# Designing an antibody Fv against a Nocardia pyridoxamine 5'-phosphate oxidase family protein

Target sequence: MGKRVVGTGSESSGDPRALSLVAALELLGYASAGRLIYIRHALPTLHPAGHLLEGGDLIVFLAATASLGPQRQVVSYQADPLDPATGLRWCVLVTGISNEITDPAEQRHYRTVMPLVAGARPRLLRIHPELAERIADLDGVNER

Starting Fv, with VH and VL each numbered sequentially: VH: QVQLVQSGAEVKKPGSSVKVSCKASGYTFTDYFIHWVRQAPGQGLEWIGYIDPEDDKTEYNQKFKDKATITADESTNTAYMELSSLRSEDTAVYYCARMFLGFDYWGQGTLVTVSS VL: DIQMTQSPSTLSASVGDRVTITCSASSSIKSLHWYQQKPGKAPKLLIYTNFYRESGVPARFSGSGSGTEFTLTISSLQPDDFATYYCHQDDKAPATFGQGTKVEVK

Computed backbone of the complex, before any changes:
Amino acid sequence: MGKRVVGTGSESSGDPRALSLVAALELLGYASAGRLIYIRHALPTLHPAGHLLEGGDLIVFLAATASLGPQRQVVSYQADPLDPATGLRWCVLVTGISNEITDPAEQRHYRTVMPLVAGARPRLLRIHPELAERIADLDGVNER
Amino acid sequence: QVQLVQSGAEVKKPGSSVKVSCKASGYTFTDYFIHWVRQAPGQGLEWIGYIDPEDDKTEYNQKFKDKATITADESTNTAYMELSSLRSEDTAVYYCARMFLGFDYWGQGTLVTVSS
Amino acid sequence: DIQMTQSPSTLSASVGDRVTITCSASSSIKSLHWYQQKPGKAPKLLIYTNFYRESGVPARFSGSGSGTEFTLTISSLQPDDFATYYCHQDDKAPATFGQGTKVEVK
């Protein structure tokens, strides 16, 4: 774990959000679960979920009974990774467009790489991150 | 709402077999794997294996591979576990459980007693 | 197989005490769950995936840890909390449980 870069040091990108995305995704790699936040019938809905990272994308596992429709929509994913370099637990929120993974070959691939004792036949979402926030240790969420 | 109801206690002689049932309700049976976990008297919990009710794929803890056979009947929303060649060491409470991010629902348990 | 070792095996405590139970894994795991079990009853999920509380679980229960060392904390023990607690990993097959920690009246 190396780089918690929040600076204006990056010349070529210049965009603090792009740099923040990379750092937030790196932190998500230290966790295996979180919560998907989406809109259902005009109301915010939160659903427990597992995740992994592949190729800059966030792959999210939902229970088959989740109420999210298959169509693309804007969703947020929140998790609380423990940064091993600092020992701090962060609240990380990533927002992007979801696409359900329906191709059988991709489904087999992700089911192979997720934990072997997974207890459900998950729905699989790919989230292409567009925004990320990383918040320092929060009272009641990340320990005192 | 979600409920797993197991068959009643069994008393068996060594060498026989027993089949424990686990009937699911309150959710779509084929959407979740059914796991089996045992607890010997005064002891902790041991994972036995699971079945995917959609395609009947099973996985077993190697310790129980030759002891337990897990099946499911989608038409009755029921999973089964058969224990063969019973010995006194097989005396335990056997639980079925559903899993998504941990075992979120458990059956009430079935005591199987093997008396010599 | 991943061995899960809980400490202590038995803990005597009074109502109001802060109780801490630890669970050590023989190699690194990403996912650990905690269960409460009372005599004659099935286990009940308390904490999933290291630190998330299951629905309906009181806020006095919290989980922490990563890698090989995990803890369950009860911030102020209540009469309903005298029970046996188990940790459980399902990250690597076969799924394994700790041997249990019995929390009993001092």
């Amino acid at each position: 774990m190396g780089k918690r870069v929040v600076g204006t040091g990056s010349e070529s990108s210049g965009d603090p959000r792009a740099l923040s995305l990379v750092a937030a995704l790196e932190l998500l790699g230290y966790a295996s679960a979180g919560r998907l936040i989406y809109i259902r019938h005009a109301l915010p809905t939160l659903h427990p979920a597992g995740h992994l990272l592949e190729g800059g994308d966030l792959i999210v596992f939902l229970a088959a009974t989740a109420s999210l429709g298959p169509q693309r929509q804007v969703v947020s994913y929140q998790a609380d990774p423990l940064d091993p370099a600092t020992g701090l637990r962060w609240c990380v929120l990533v927002t992007g467009i979801s696409n359900e993974i329906t191709d059988p070959a991709e489904q087999r691939h992700y089911r192979t790489v997720m934990p072997l004792v997974a207890g459900a036949r998950p729905r699989l979402l790919r989230i292409h991150p567009e925004l990320a926030e990383r918040i320092a240790d929060l009272d009641g969420v990340n320990e005192r | 709402q979600v409920q797993l109801v197991q068959s009643g206690a069994e008393v068996k002689k060594p060498g026989s077999s027993v089949k424990v049932s686990c009937k699911a309700s309150g959710y779509t049976f084929t959407d979740y794997f059914i796991h089996w976990v045992r607890q010997a008297p005064g002891q902790g919990l041991e994972w036995i294996g699971y079945i995917d009710p959609e395609d009947d794929k099973t996985e077993y803890n190697q310790k129980f591979k030759d002891k337990a056979t897990i099946t499911a009947d989608e038409s009755t929303n029921t999973a089964y576990m058969e224990l063969s060649s019973l010995r006194s060491e097989d005396t335990a409470v056997y639980y079925c459980a559903r899993m998504f991010l941990g075992f979120d629902y458990w059956g009430q348990g079935t005591l199987v007693t093997v008396s010599s | 197989d991943i061995q899960m070792t809980q400490s202590p095996s038995t803990l005597s405590a009074s109502v109001g005490d802060r109780v801490t139970i630890t669970c050590s894994a023989s190699s690194s795991i990403k996912s650990l769950h905690w269960y409460q079990q009372k005599p004659g009853k099935a286990p009940k999920l308390l904490i999933y995936t290291n630190f998330y509380r299951e629905s309906g679980v009181p806020a006095r229960f919290s989980g922490s840890g990563s890698g090989t060392e995990f803890t369950l904390t009860i911030s102020s023990l209540q009469p309903d909390d005298f029970a046996t607690y188990y940790c459980h990993q399902d990250d690597k097959a076969p799924a394994t449980f700790g041997q249990g920690t019995k929390v009993e009246v001092k």

All structures and binding changes described here were predicted by a computational model, and none was measured.

## 1. VH D52S

VH D52S underperformed the starting design in silico and was dropped. Aspartate had formed a salt bridge with target R121, whereas serine made only a hydrogen bond. The arginine probably favored a charged partner over a merely polar one.

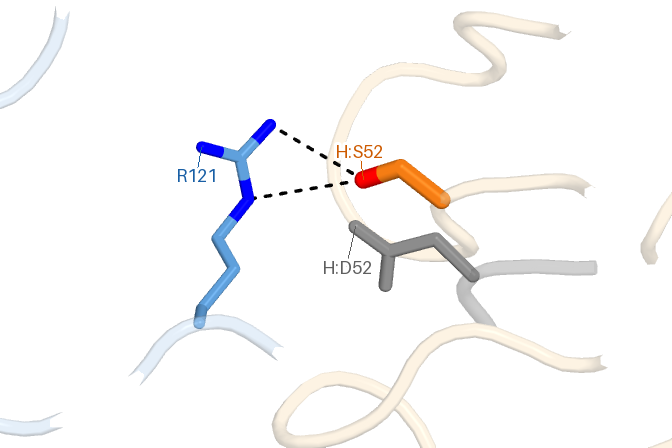
VH D52S beside target R121, with the old side chain gray, the new one orange and target residues blue. Dashes in these pictures mark polar contacts in a single prediction; the description keeps to bonds found in a majority of the models.

## 2. VH E54D + D56G

With VH E54D + D56G, predicted affinity was about the same, and neither substitution was kept. The shorter VH D54 still lay against target R121 and added a salt bridge, while position 56 made no lasting contact either way. These contacts did not explain the lack of a net gain.

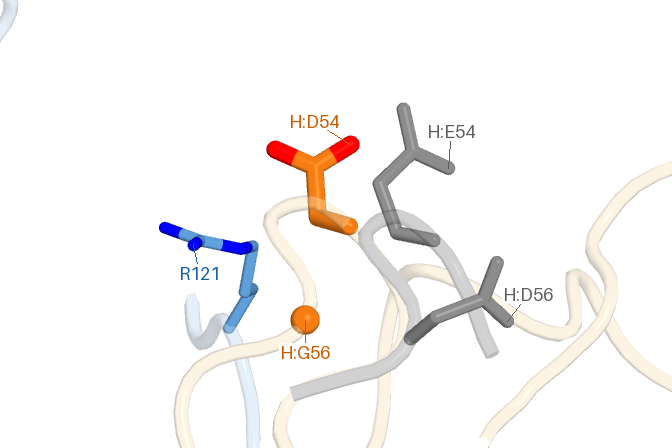
VH E54D + D56G with target R121.

## 3. VL F51S + Y52L

Predicted affinity was lower for VL F51S + Y52L, which was discarded. VL F51 had rested against target D80 and R89, while VL Y52 covered target A33, G34 and R35 and hydrogen-bonded to D80 and the A33 backbone. The candidate could not be placed reliably, and neither substitution could be blamed individually.

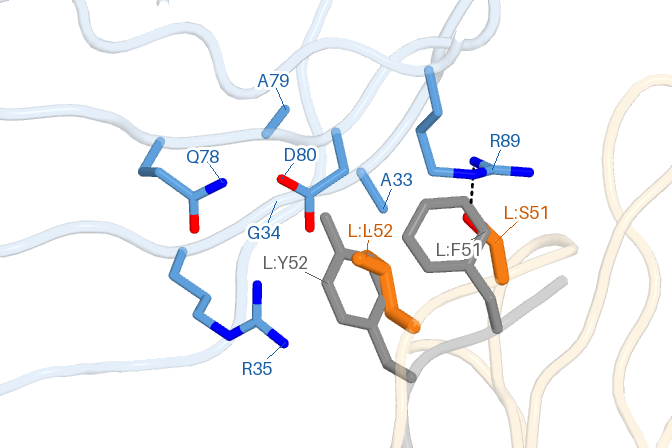
VL F51S + Y52L near target A33, G34, R35, D80 and R89.

## 4. VL K92F

VL K92F underperformed in silico and was not kept. Lysine had only grazed target V117, and phenylalanine found no stable contact. The substitution apparently gave up a charge without burying the new ring against the target.

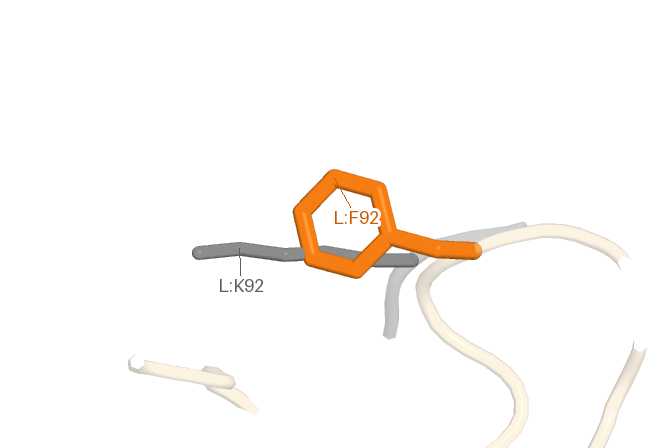
VL K92F, with no target residue close enough to draw.

## 5. VH Y32L

VH Y32L gave much lower predicted affinity, leaving the starting design as the running best. Tyrosine had leaned against target A120, and the leucine candidate had no dependable binding geometry. A branched side chain may have been a poor stand-in for a flat aromatic ring.

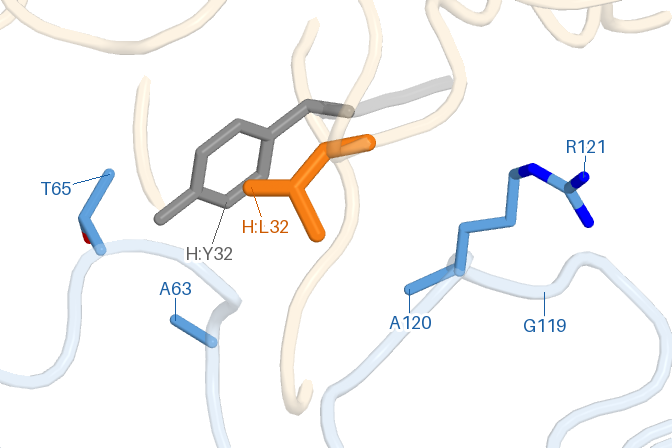
VH Y32L among target A63, T65, G119, A120 and R121.

## 6. VL S31Y

VL S31Y outperformed the starting design in silico and became the running best. Serine had just brushed target S32, whereas tyrosine packed against target S32, P115 and V117, probably benefiting from nonpolar surface beyond serine's reach. Elsewhere, VH F33 and Y50 gained contact with target L116 and VH F100 with target A118, although VH D55 lost its salt bridge to target R121.

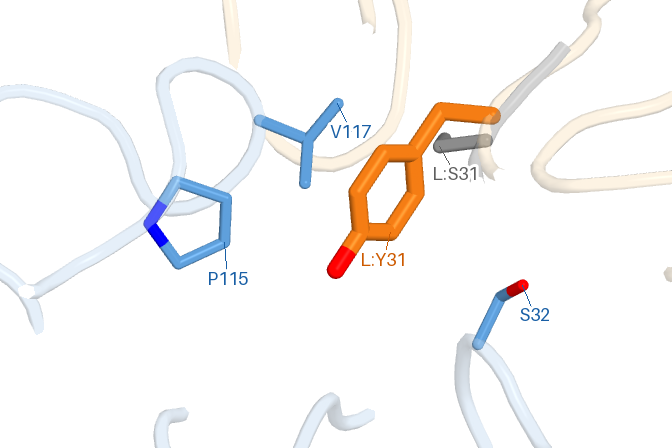
VL S31Y with target S32, P115 and V117.

## 7. VL K30Y + Y31S

VL K30Y + Y31S heavily underperformed the running best in silico and was rejected. Shifting the tyrosine one position back removed the ring from its site against target S32, P115 and V117. It also replaced VL K30, whose backbone had hydrogen-bonded to target S32. No reliable complex emerged, and either change could have contributed.

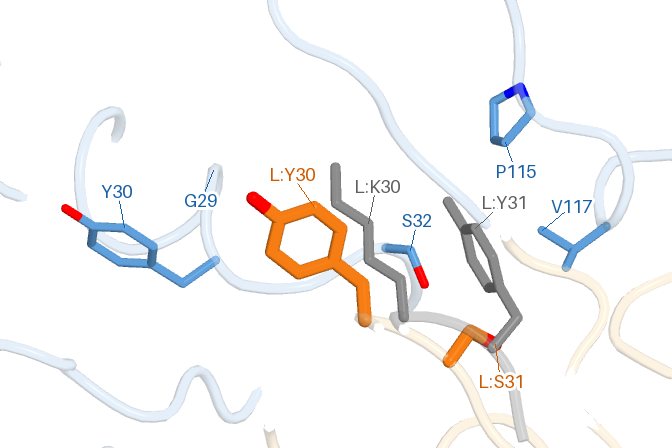
VL K30Y + Y31S near target G29, Y30, S32, P115 and V117.

## 8. VL D90V

For VL D90V, predicted affinity was lower, so aspartate stayed. It had only skimmed target L116 and V117, while valine packed against V117 alone. That small hydrophobic contact was apparently insufficient, though it did not explain the decline.

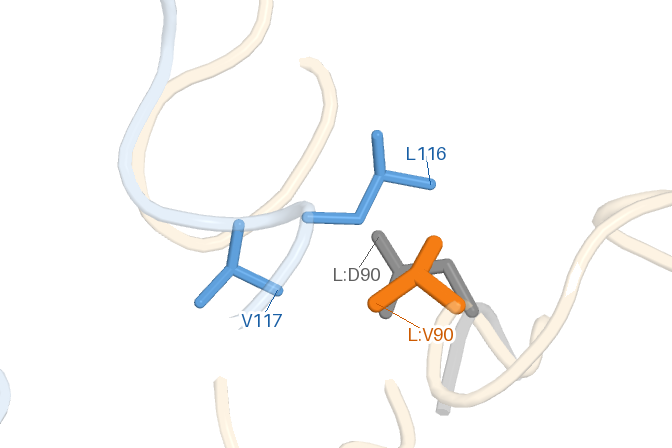
VL D90V beside target L116 and V117.

## 9. VL K30Y

VL K30Y alone underperformed by a wide margin in silico and was dropped. The backbone hydrogen bond from VL K30 to target S32 could not be checked in the candidate, whose placement was uncertain. Since VL Y31 remained, this substitution was damaging by itself, perhaps because the ring crowded the target or distorted CDR-L1.

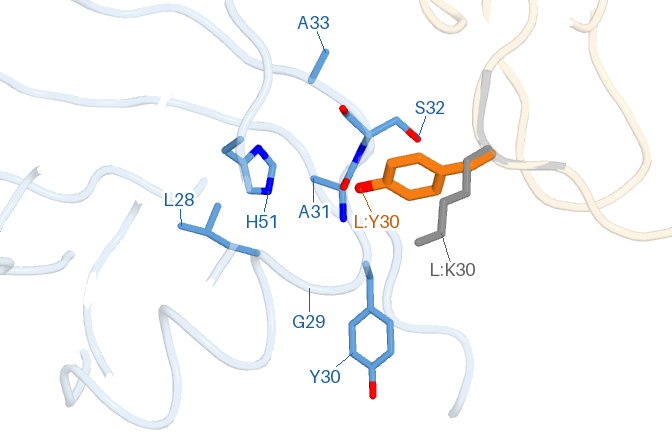
VL K30Y laid onto the earlier design's pose, near target L28 through A33 and H51.

## 10. VH Y32F + VL F51L

Predicted affinity was higher with VH Y32F + VL F51L, and both entered the running best. VH Y32 had contacted target A64 and hydrogen-bonded to its backbone; phenylalanine lost that bond but packed against both A64 and T65. VL L51 retained contact with target R89 and lost D80. The ring at VH 32 seemed to matter more than the hydroxyl, but the gain could not be assigned to either substitution.

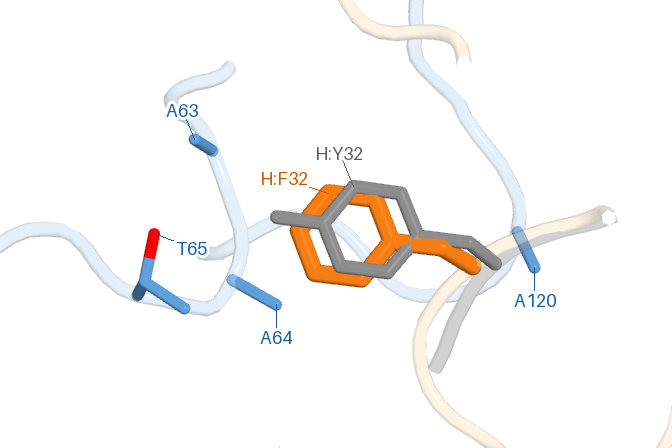
VH Y32F with target A63, A64, T65 and A120.

## 11. VL D90Y

VL D90Y outperformed the running best in silico and was carried forward. Tyrosine settled against both target L116 and V117, which aspartate had scarcely reached, while VH Y50 lost contact with L116. Covering both hydrophobic residues plausibly distinguished the large ring from the earlier valine.

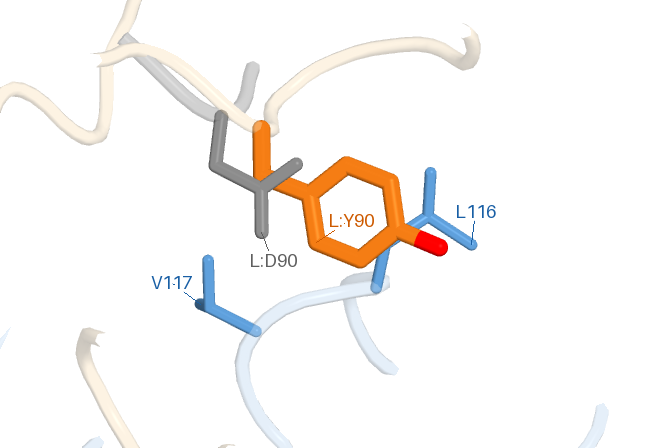
VL D90Y beside target L116 and V117.

## 12. VH F100V + VL Y31S

VH F100V + VL Y31S had far lower predicted affinity and was discarded. VH F100 had contacted target F61, L62, A63 and A118, and VL Y31 had covered target S32, P115 and V117. Shrinking both rings probably removed too much packing, but the candidate's geometry was unreliable and the cost of F100V alone remained unknown.

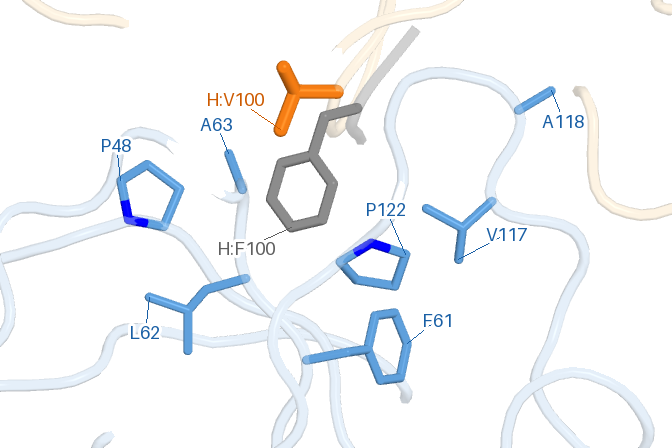
VH F100V among target P48, F61, L62, A63, V117, A118 and P122.

## 13. VH D31F + VL Y52Q

In silico, VH D31F + VL Y52Q greatly underperformed, and the running best stood. VH D31 had touched target A64 and shared a backbone hydrogen bond with target R121. VL Y52 had combined packing on target A33 through R35 and D80 with hydrogen bonds to A33 and D80. Glutamine may have been unable to fill both roles, but no trustworthy complex was obtained, and D31F could also have been responsible.

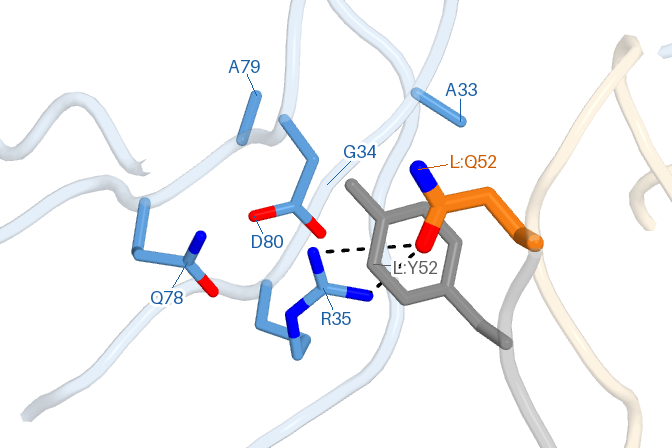
VL Y52Q near target A33 through R35 and Q78 through D80.

## 14. VH R98K

VH R98K left predicted affinity essentially unchanged and was not adopted. Arginine had made glancing contact with target T65; lysine made no persistent contact, and VH F32 picked up target A63. This peripheral position seemed to tolerate either positive side chain.

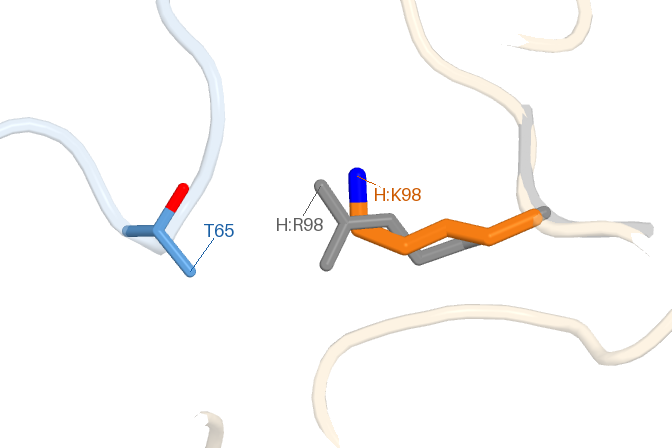
VH R98K with target T65.

## 15. VH L101I

Predicted affinity was far lower with VH L101I, so leucine stayed. Both isomers contacted target P48 and A49, but isoleucine touched L116 in place of V117 and lost the backbone hydrogen bond to V117. Contacts between VH M99 and target V117, VH F100 and target F61, and VH F32 and target A64 also disappeared, while others formed with target A63 and L116. Branching nearer the backbone may have shifted CDR-H3 and unsettled its neighbors.

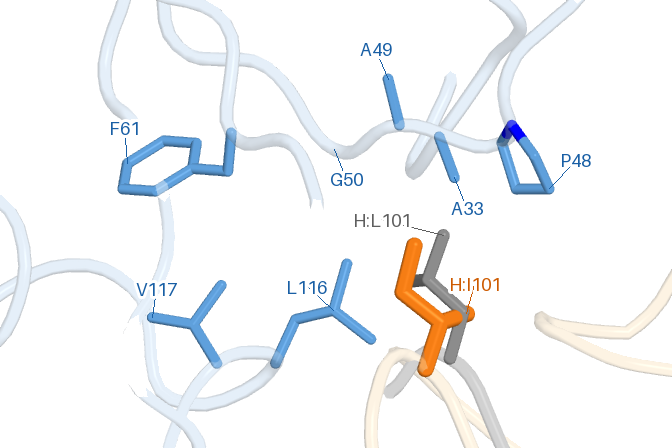
VH L101I among target P48, A49, F61, L116 and V117.

## 16. VH F33W

VH F33W roughly matched the running best in silico and was not retained. Tryptophan preserved phenylalanine's contacts with target G119 and A120 and added L116, but VL Y90 lost target V117. The gain and loss may have canceled.

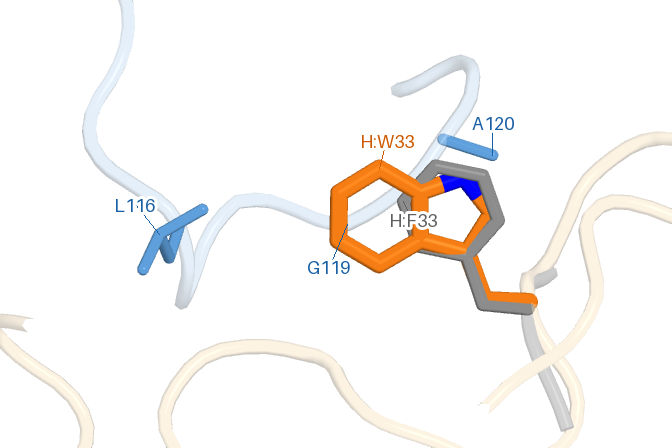
VH F33W with target L116, G119 and A120.

## The final design and what the predictions favored

Candidate 11 was the best overall. It carried VH Y32F + VL S31Y + VL F51L + VL D90Y, with a confidently modelled interface and far higher predicted affinity than the start.

Final sequence: VH: QVQLVQSGAEVKKPGSSVKVSCKASGYTFTDFFIHWVRQAPGQGLEWIGYIDPEDDKTEYNQKFKDKATITADESTNTAYMELSSLRSEDTAVYYCARMFLGFDYWGQGTLVTVSS VL: DIQMTQSPSTLSASVGDRVTITCSASSSIKYLHWYQQKPGKAPKLLIYTNLYRESGVPARFSGSGSGTEFTLTISSLQPDDFATYYCHQYDKAPATFGQGTKVEVK

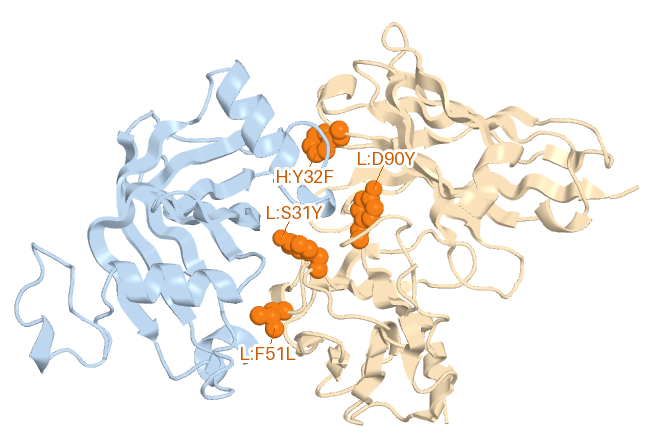
The final complex, with the target pale blue, the binder pale orange and side chains that differ from the start as orange spheres.

The predictions favored broad aromatic coverage of target P115, L116 and V117, supplied by tyrosines at VL 31 and 90. In CDR-H3, they favored leucine at VH 101 against target P48, A49 and V117, with VH F100 lying across target F61 through A63. VH 32 suited an aromatic ring near target A64, and VH 52 an acid facing target R121. VL Y52 provided packing and hydrogen bonds around target A33 and D80, although it, like VH F100, was never changed alone.

The predictions argued against isoleucine at VH 101, leucine at VH 32, serine at VH 52 and valine at VL 90. Extra bulk was no general remedy either: tyrosine at VL 30 and phenylalanine at VL 92 lowered predicted affinity, and tryptophan at VH 33 added nothing overall. New rings were favored where they turned a marginal contact into close packing on the target's hydrophobic surface.